Interviewer: One arginine stands out at this site, reaching from a helix of the target, a GCN5-related N-acetyltransferase from Exiguobacterium, toward a 72-residue minibinder.

The target sequence is MIRRATLMDGKALSDLMRRIDRETKYMLYEPEERSMSTEQAEAFIERFGQAANSDIFVVDVDEQLVGYVLVVGGKPSRIRHRANLVIGLLDAYTGRGLGAGLLEAVDAFAVEAGLVRMELTVRKDNLRAIELYHKFGFNIEGTRIASLFIDGEYVDELAMSKIFTTEEI

The starting binder is SNYMNTPMKYMVQSIVADYAEKHGVDPDELYDAFVELLDSMDPEEREEMLDALANEAAFAEQLKGIVDEMRQ

Backbone model:
């Protein structure tokens, strides 16, 4: 079930983010990237779950959180019309339409919030995610060369965006 | 920096932007100054500073010294 996060999700979201981060990293000997504590995740949910241009959705399967999406709207007025997306899903739950469900919730939120532009980055080798984003109307705007260092190798990312305003020809 | 995952970076950026606006300083400059401060700390000090993210008011108070220096 895809739903908005609540403050009661703090521990589960903290644990989920940590698990997803471990799946996408890599080398055990590198310094650990910090993950949010339960209390930090609760504060995060409070800040972004109640903002006009931001929200948090989770994938709840049998009372277990297995995926999330963060919609992080811009704070300064000149960028308040746009949001960044962070999407995470446990590997075992990919390929089941759950990513599409999260993007459906994001689209509904974007229209309600009056957002004009959504942005994300995605690993260039994540062909399935790229295909999904294209189906939801995201387009590639550029390549972020060597933007990540994973398992001793540099990895490129694609910068993708979706516009919620129809332009005249 | 490697000591914050992407959600933590957005949380910090958002709080910093609110504080910068309230105090009339550039949000990108304040954020960069905060990251420079964290980079200068040993791991224990950095962890303690980031632990304050659980309480926005406590975290925001850590920005006061940076803003004061930016205004000199």
């Amino acid at each position: 079930m895809i739903r908005r996060a609540t403050l009661m999700d703090g521990k589960a979201l903290s644990d989920l983010m940590r698990r997803i981060d471990r799946e996408t990293k890599y080398m055990l000997y590198e310094p650990e990237e910090r993950s949010m504590s339960t209390e930090q995740a609760e504060a995060f949910i409070e800040r972004f779950g109640q903002a006009a241009n931001s929200d948090i959705f989770v994938v709840d399967v049998d009372e277990q959180l297995v995926g999330y999406v963060l919609v992080v709207g811009g704070k300064p007025s000149r960028i308040r019309h746009r949001a960044n997306l962070v999407i995470g899903l446990l590997d075992a739950y990919t390929g089941r339409g759950l990513g599409a469900g999260l993007l459906e919730a994001v689209d509904a939120f974007a229209v309600e919030a009056g957002l004009v532009r959504m942005e994300l980055t995605v690993r260039k080798d994540n062909l399935r995610a790229i295909e999904l984003y294209h189906k939801f109307g995201f387009n590639i705007e550029g390549t972020r060369i060597a933007s990540l260092f994973i398992d001793g190798e540099y990895v490129d990312e694609l910068a993708m965006s979706k516009i919620f305003t129809t332009e005249e020809i | 920096s490697n000591y914050m995952n992407t959600p933590m970076k957005y949380m910090v950026q958002s709080i910093v932007a609110d504080y910068a606006e309230k105090h009339g300083v550039d949000p990108d400059e304040l954020y960069d100054a905060f990251v420079e401060l964290l980079d200068s700390m040993d791991p224990e000090e950095r962890e303690e500073m980031l632990d304050a993210l659980a309480n926005e008011a406590a975290f925001a108070e850590q920005l006061k010294g940076i803003v004061d220096e930016m205004r000199q």

What surrounds that arginine?

Designer: Every structure and outcome here is a computed view of the interface, not a lab measurement. Target Arg47 meets binder Ser14, Ile15, Asp18 and Glu56. Nearby, binder Pro7 and Met11 rest on a hydrophobic target patch around Met36 and Phe44.

Interviewer: What do M8Q, D18E and E56T together do to binding?

Designer: Predicted binding becomes far weaker than at the start. Binder Met8 lies against target Arg34, Ser35 and Met36, while Asp18 and Glu56 form salt bridges to target Arg47. Lengthening one acid and removing the other may upset that pairing, but the candidate cannot be placed reliably.

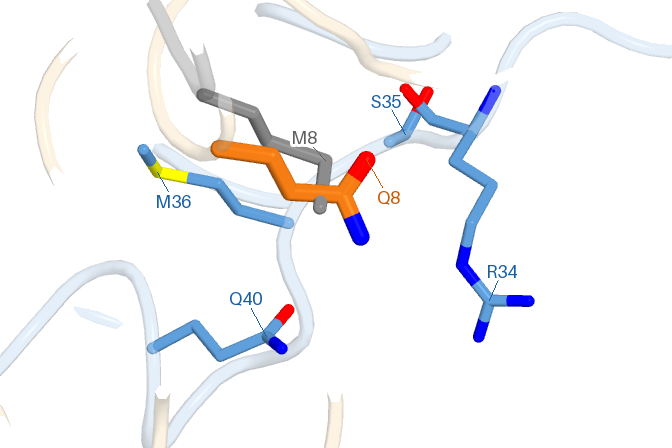
M8Q, laid onto the earlier pose, with the old side chain gray, the new one orange, and target Arg34, Ser35, Met36 and Gln40 blue. Dashes in these pictures mark polar contacts in a single prediction; the description keeps to bonds found in a majority of the models.

Interviewer: Does a candidate with M8L, Y10R and E56S gain or lose affinity?

Designer: It loses a great deal of predicted affinity and has no dependable pose. Binder Tyr10 covers Val72, Asn84 and Val86 on the target's strands, a surface that probably suits a ring better than a charge. Glu56's salt bridge also goes and position 8 gains a branch, so no single change can be blamed.

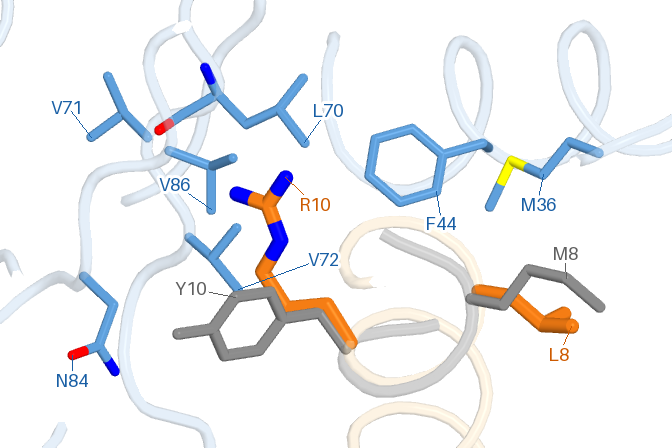
Y10R and M8L, laid onto the earlier pose, with target Met36, Val72, Asn84 and Val86.

Interviewer: Does the N5S candidate bind more tightly than the running best?

Designer: Yes, it is predicted to, and it becomes the running best. In the binder's opening loop, Asn5 touches target Glu33 and hydrogen-bonds to Asp21 and the backbone of Arg34. Serine keeps only a bond to that backbone, so the contacts don't explain the gain. Perhaps a smaller side chain lets the loop settle more easily.

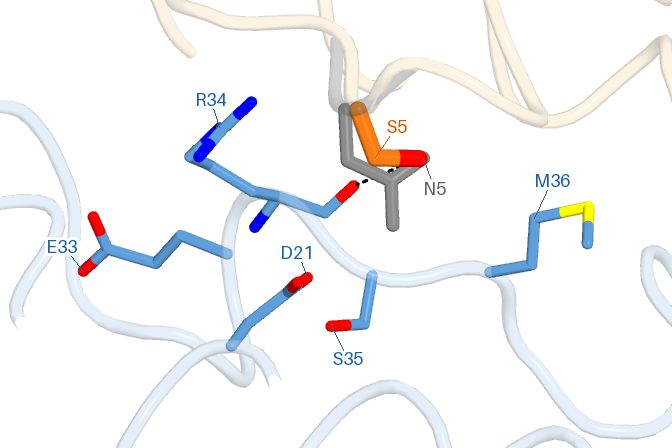
N5S beside target Asp21, Glu33 and Arg34.

Interviewer: With Ser5 carried forward, what follows from Y3H, M8I, M11F and A60R?

Designer: Modelled binding becomes much weaker. In the running best, binder Met8 touches target Met36, and Met11 nestles against target Ala43, Phe44 and Phe48, while Tyr3 and Ala60 contribute little direct contact. Replacing both flexible methionines with stiffer shapes might spoil the fit, though the new contacts are too uncertain to read.

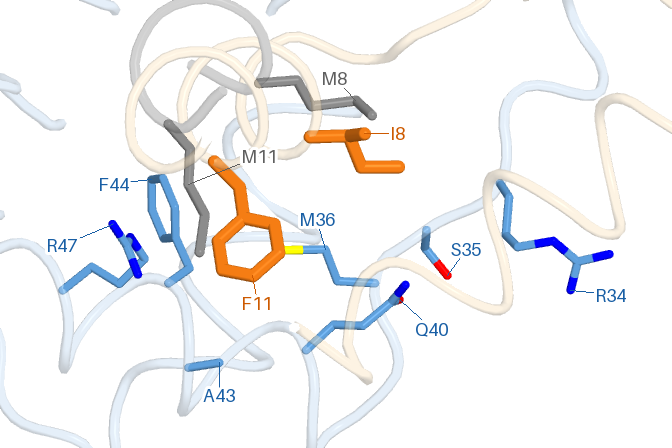
M11F and M8I near target Met36, Ala43, Phe44 and Arg47.

Interviewer: Is affinity gained or lost with M11I, P27V and D51N?

Designer: It is lost, by a wide predicted margin, and no trustworthy pose emerges. Isoleucine branches near the backbone and may not reach the target's phenylalanines as Met11 does. But binder Pro27 also touches target Pro76, and Asp51 grazes target Gln40, so the cause stays open.

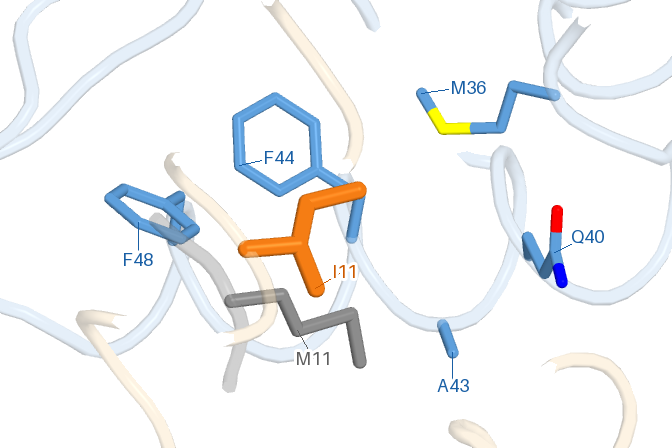
M11I facing target Ala43, Phe44 and Phe48.

Interviewer: Do S14R, P27G, L53F and A54S make for tighter binding?

Designer: No, the prediction is for far looser binding, with no settled placement. Binder Ser14 hydrogen-bonds to target Arg47, so an arginine there would plausibly bring crowding and repulsion. The other changes alter binder Leu53 and Ala54, which lean on the target helix around Gln40, and remove a rigid proline.

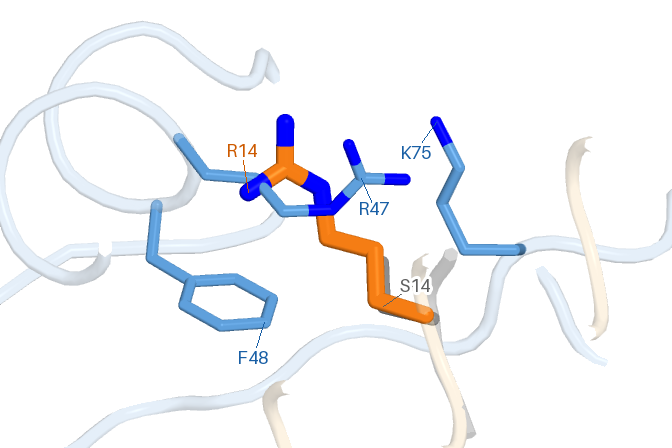
S14R, laid onto the earlier pose, with target Arg47, Phe48 and Lys75.

Interviewer: How do N2Y, Y3F and A17P affect binding?

Designer: It is expected to weaken sharply. Binder Asn2 contacts target Leu28 and Arg34, Tyr3 skims the surface, and Ala17 sits against target Lys75 and Pro76. Proline lacks the backbone hydrogen a helix needs, so it may distort the binder's first helix. Without a reliable pose, that remains an inference.

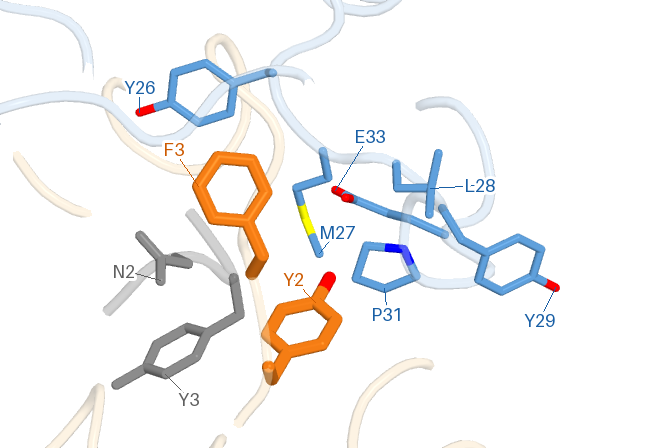
Y3F and N2Y near target Leu28, Tyr29 and Glu33.

Interviewer: Does M11W alone gain or lose affinity against the running best?

Designer: It loses predicted affinity. Tryptophan keeps methionine's contacts with target Ala43, Phe44 and Phe48 and adds Met36 and Gln40. However, binder Pro7 and Met8 both come away from target Met36, and Pro7 also leaves target Leu70. The bulky double ring seems to make room at its neighbours' expense.

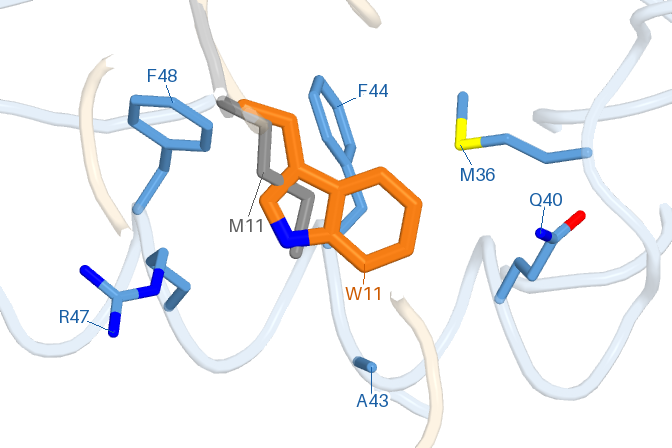
M11W among target Met36, Gln40, Ala43, Phe44 and Phe48.

Interviewer: Is binding any tighter with S5N, M8R and P27F?

Designer: No, it is modelled as much looser. The restored Asn5 still bonds to the backbone of target Arg34, but it undoes an earlier gain. Binder Arg8 only brushes target Met36, and Phe27 loses proline's hold on target Pro76. Binder Tyr10, Met11 and Ile15 also lose contacts, although Met11 picks up target Arg47, which suggests the first helix sits less well.

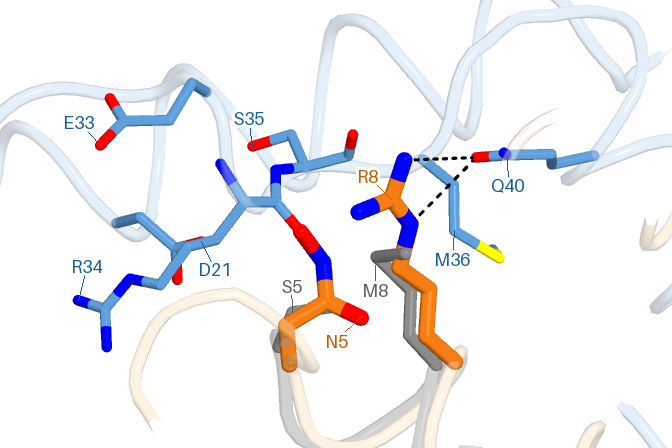
S5N and M8R beside target Arg34, Ser35 and Met36.

Interviewer: What is the consequence of M11F, D18N, D51K and E56S?

Designer: Computed binding becomes far weaker, and the binder's position is uncertain. Binder Asp18 pairs with target Arg47 and Lys75, and Glu56 with that same arginine. Neutral replacements cannot make those salt bridges, which is a plausible cause, though the other changes cannot be judged separately.

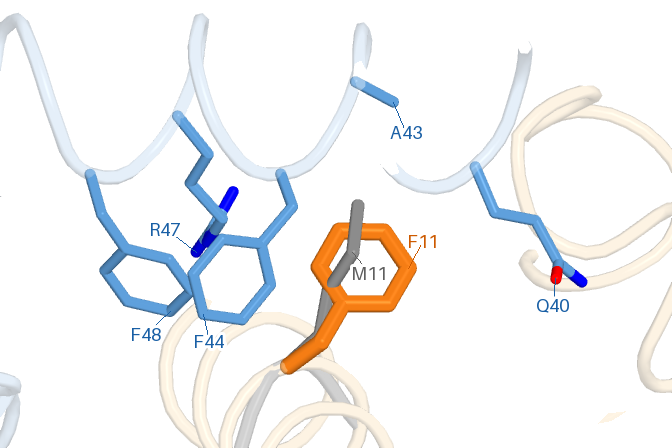
M11F, laid onto the earlier pose, with target Ala43, Phe44, Arg47 and Phe48.

Interviewer: Do D18F, R46H, L53S and A54G raise or lower affinity?

Designer: They greatly lower predicted affinity, leaving no credible pose. Phenylalanine cannot replace the charge of binder Asp18, and shrinking Leu53 and Ala54 probably strips away their packing around target Gln40. Binder Arg46 has no consistent target partner in the running best.

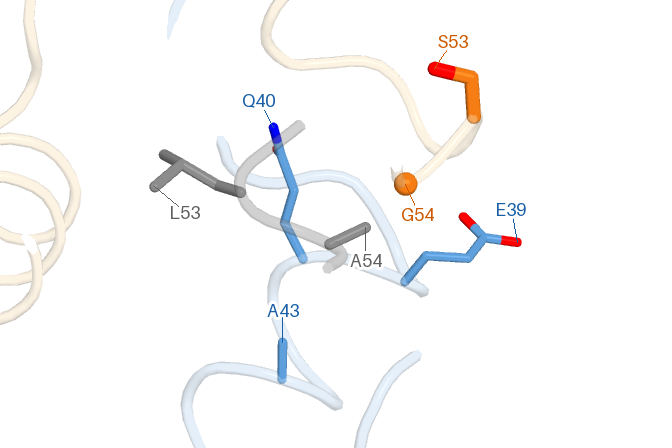
A54G and L53S, laid onto the earlier pose, with target Glu39, Gln40 and Ala43.

Interviewer: Does a candidate with Y3H, M11F and A58K hold the target more tightly?

Designer: Yes, in the prediction, and all three changes join the running best. Binder Phe11 keeps target Ala43, Phe44 and Phe48 and adds Met36 and Arg47. His3, like the tyrosine before it, hardly meets the target, and position 58 stays clear of it. Binder Thr6 and Tyr10 gain contacts on the target's strands, while Pro7 trades target Met36 and Leu70 for Tyr68, and Glu56 loses some packing.

A single ring may fill the patch better than methionine without tryptophan's bulk, but no candidate isolates it. Y3H and M11F fare badly alongside M8I and A60R, so the accompanying changes matter.

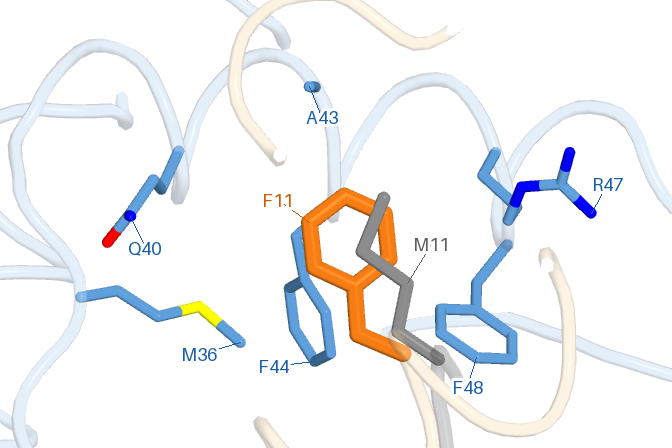
M11F among target Met36, Ala43, Phe44, Arg47 and Phe48.

Interviewer: From there, what do V16A, Y19V, E47K and A60Q do to binding?

Designer: Predicted binding becomes stronger, making this the running best. None of these binder positions is in steady contact with the target before or after, so the contacts offer no explanation. An effect on the binder's own fold or charge is possible.

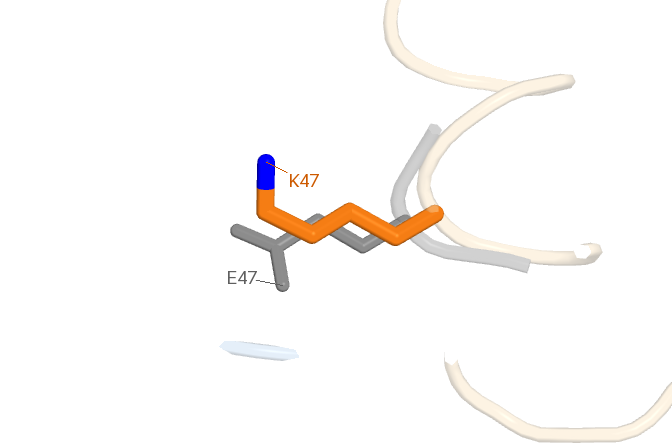
The binder's E47K change, with no target residue near enough to draw.

Interviewer: Would P7T, A54E and E56K gain affinity or lose it?

Designer: They are predicted to lose it heavily, with no clear pose. Binder Pro7 fits against target Met17 and Phe44, where threonine may be too polar. The other changes could add repulsion, placing an acid near target Glu39 and a lysine near target Arg47.

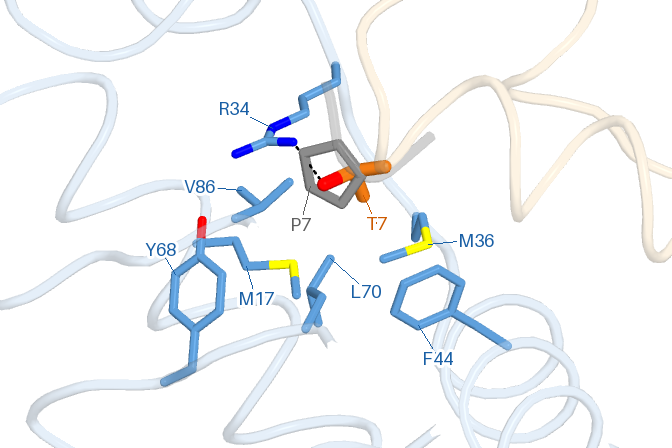
P7T near target Met17, Met36, Phe44 and Leu70.

Interviewer: Do A17S, R46M and E56H tighten binding over the running best?

Designer: No, modelled binding is far looser. Binder Ser17 keeps target Lys75 and adds Pro76, but Met46 gives up the salt bridge that Arg46 now makes to target Glu33. Binder His56 offers target Arg47 a hydrogen bond in place of another salt bridge. Those lost charge pairs may be the cost, though binder Thr6 and Pro7 also slip off target Val86 and Phe44, respectively.

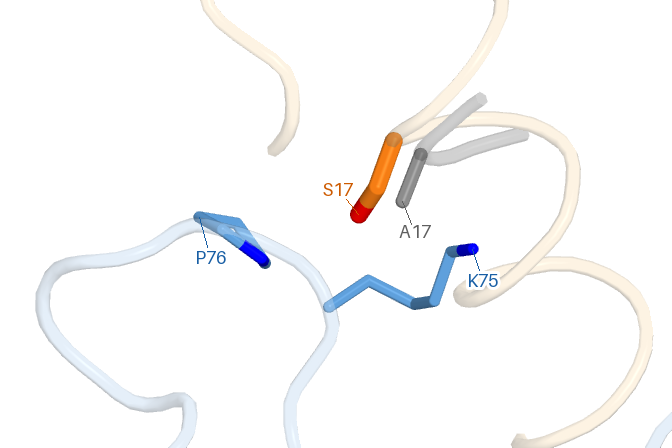
A17S beside target Lys75 and Pro76.

Interviewer: Which design comes out best overall?

Designer: The one carrying Y3H, N5S, M11F, V16A, Y19V, E47K, A58K and A60Q. It is predicted to bind far better than the start, and its interface is modelled with confidence.

Its sequence is SNHMSTPMKYFVQSIAADVAEKHGVDPDELYDAFVELLDSMDPEERKEMLDALANEAKFQEQLKGIVDEMRQ

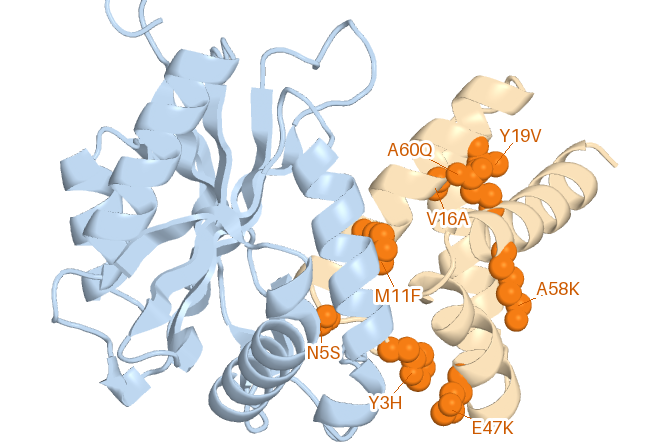
The whole final complex, with the target pale blue, the binder pale orange, and side chains that differ from the start as orange spheres.

Interviewer: So what does this target want from a binder?

Designer: The predictions favor a first helix with a snug, mostly hydrophobic face. That means Pro7 against target Met17 and Phe44, Met8 against target Met36, Thr6 and Tyr10 on the target's strands, and Phe11 against target Phe44 and Phe48. Just ahead of that helix, serine is preferred to asparagine at binder position 5.

They also favor polar partners for target Arg47: a small hydrogen-bonding residue at binder position 14 and acids at 18 and 56, with Asp18 also serving target Lys75. Binder Arg46 pairs with target Glu33, while Leu53 and Ala54 cover target Gln40.

They disfavor tryptophan at binder position 11. The other warnings come from combined changes and are less certain: avoid removing those acids, putting arginine at 8, 10 or 14, or introducing proline at 17.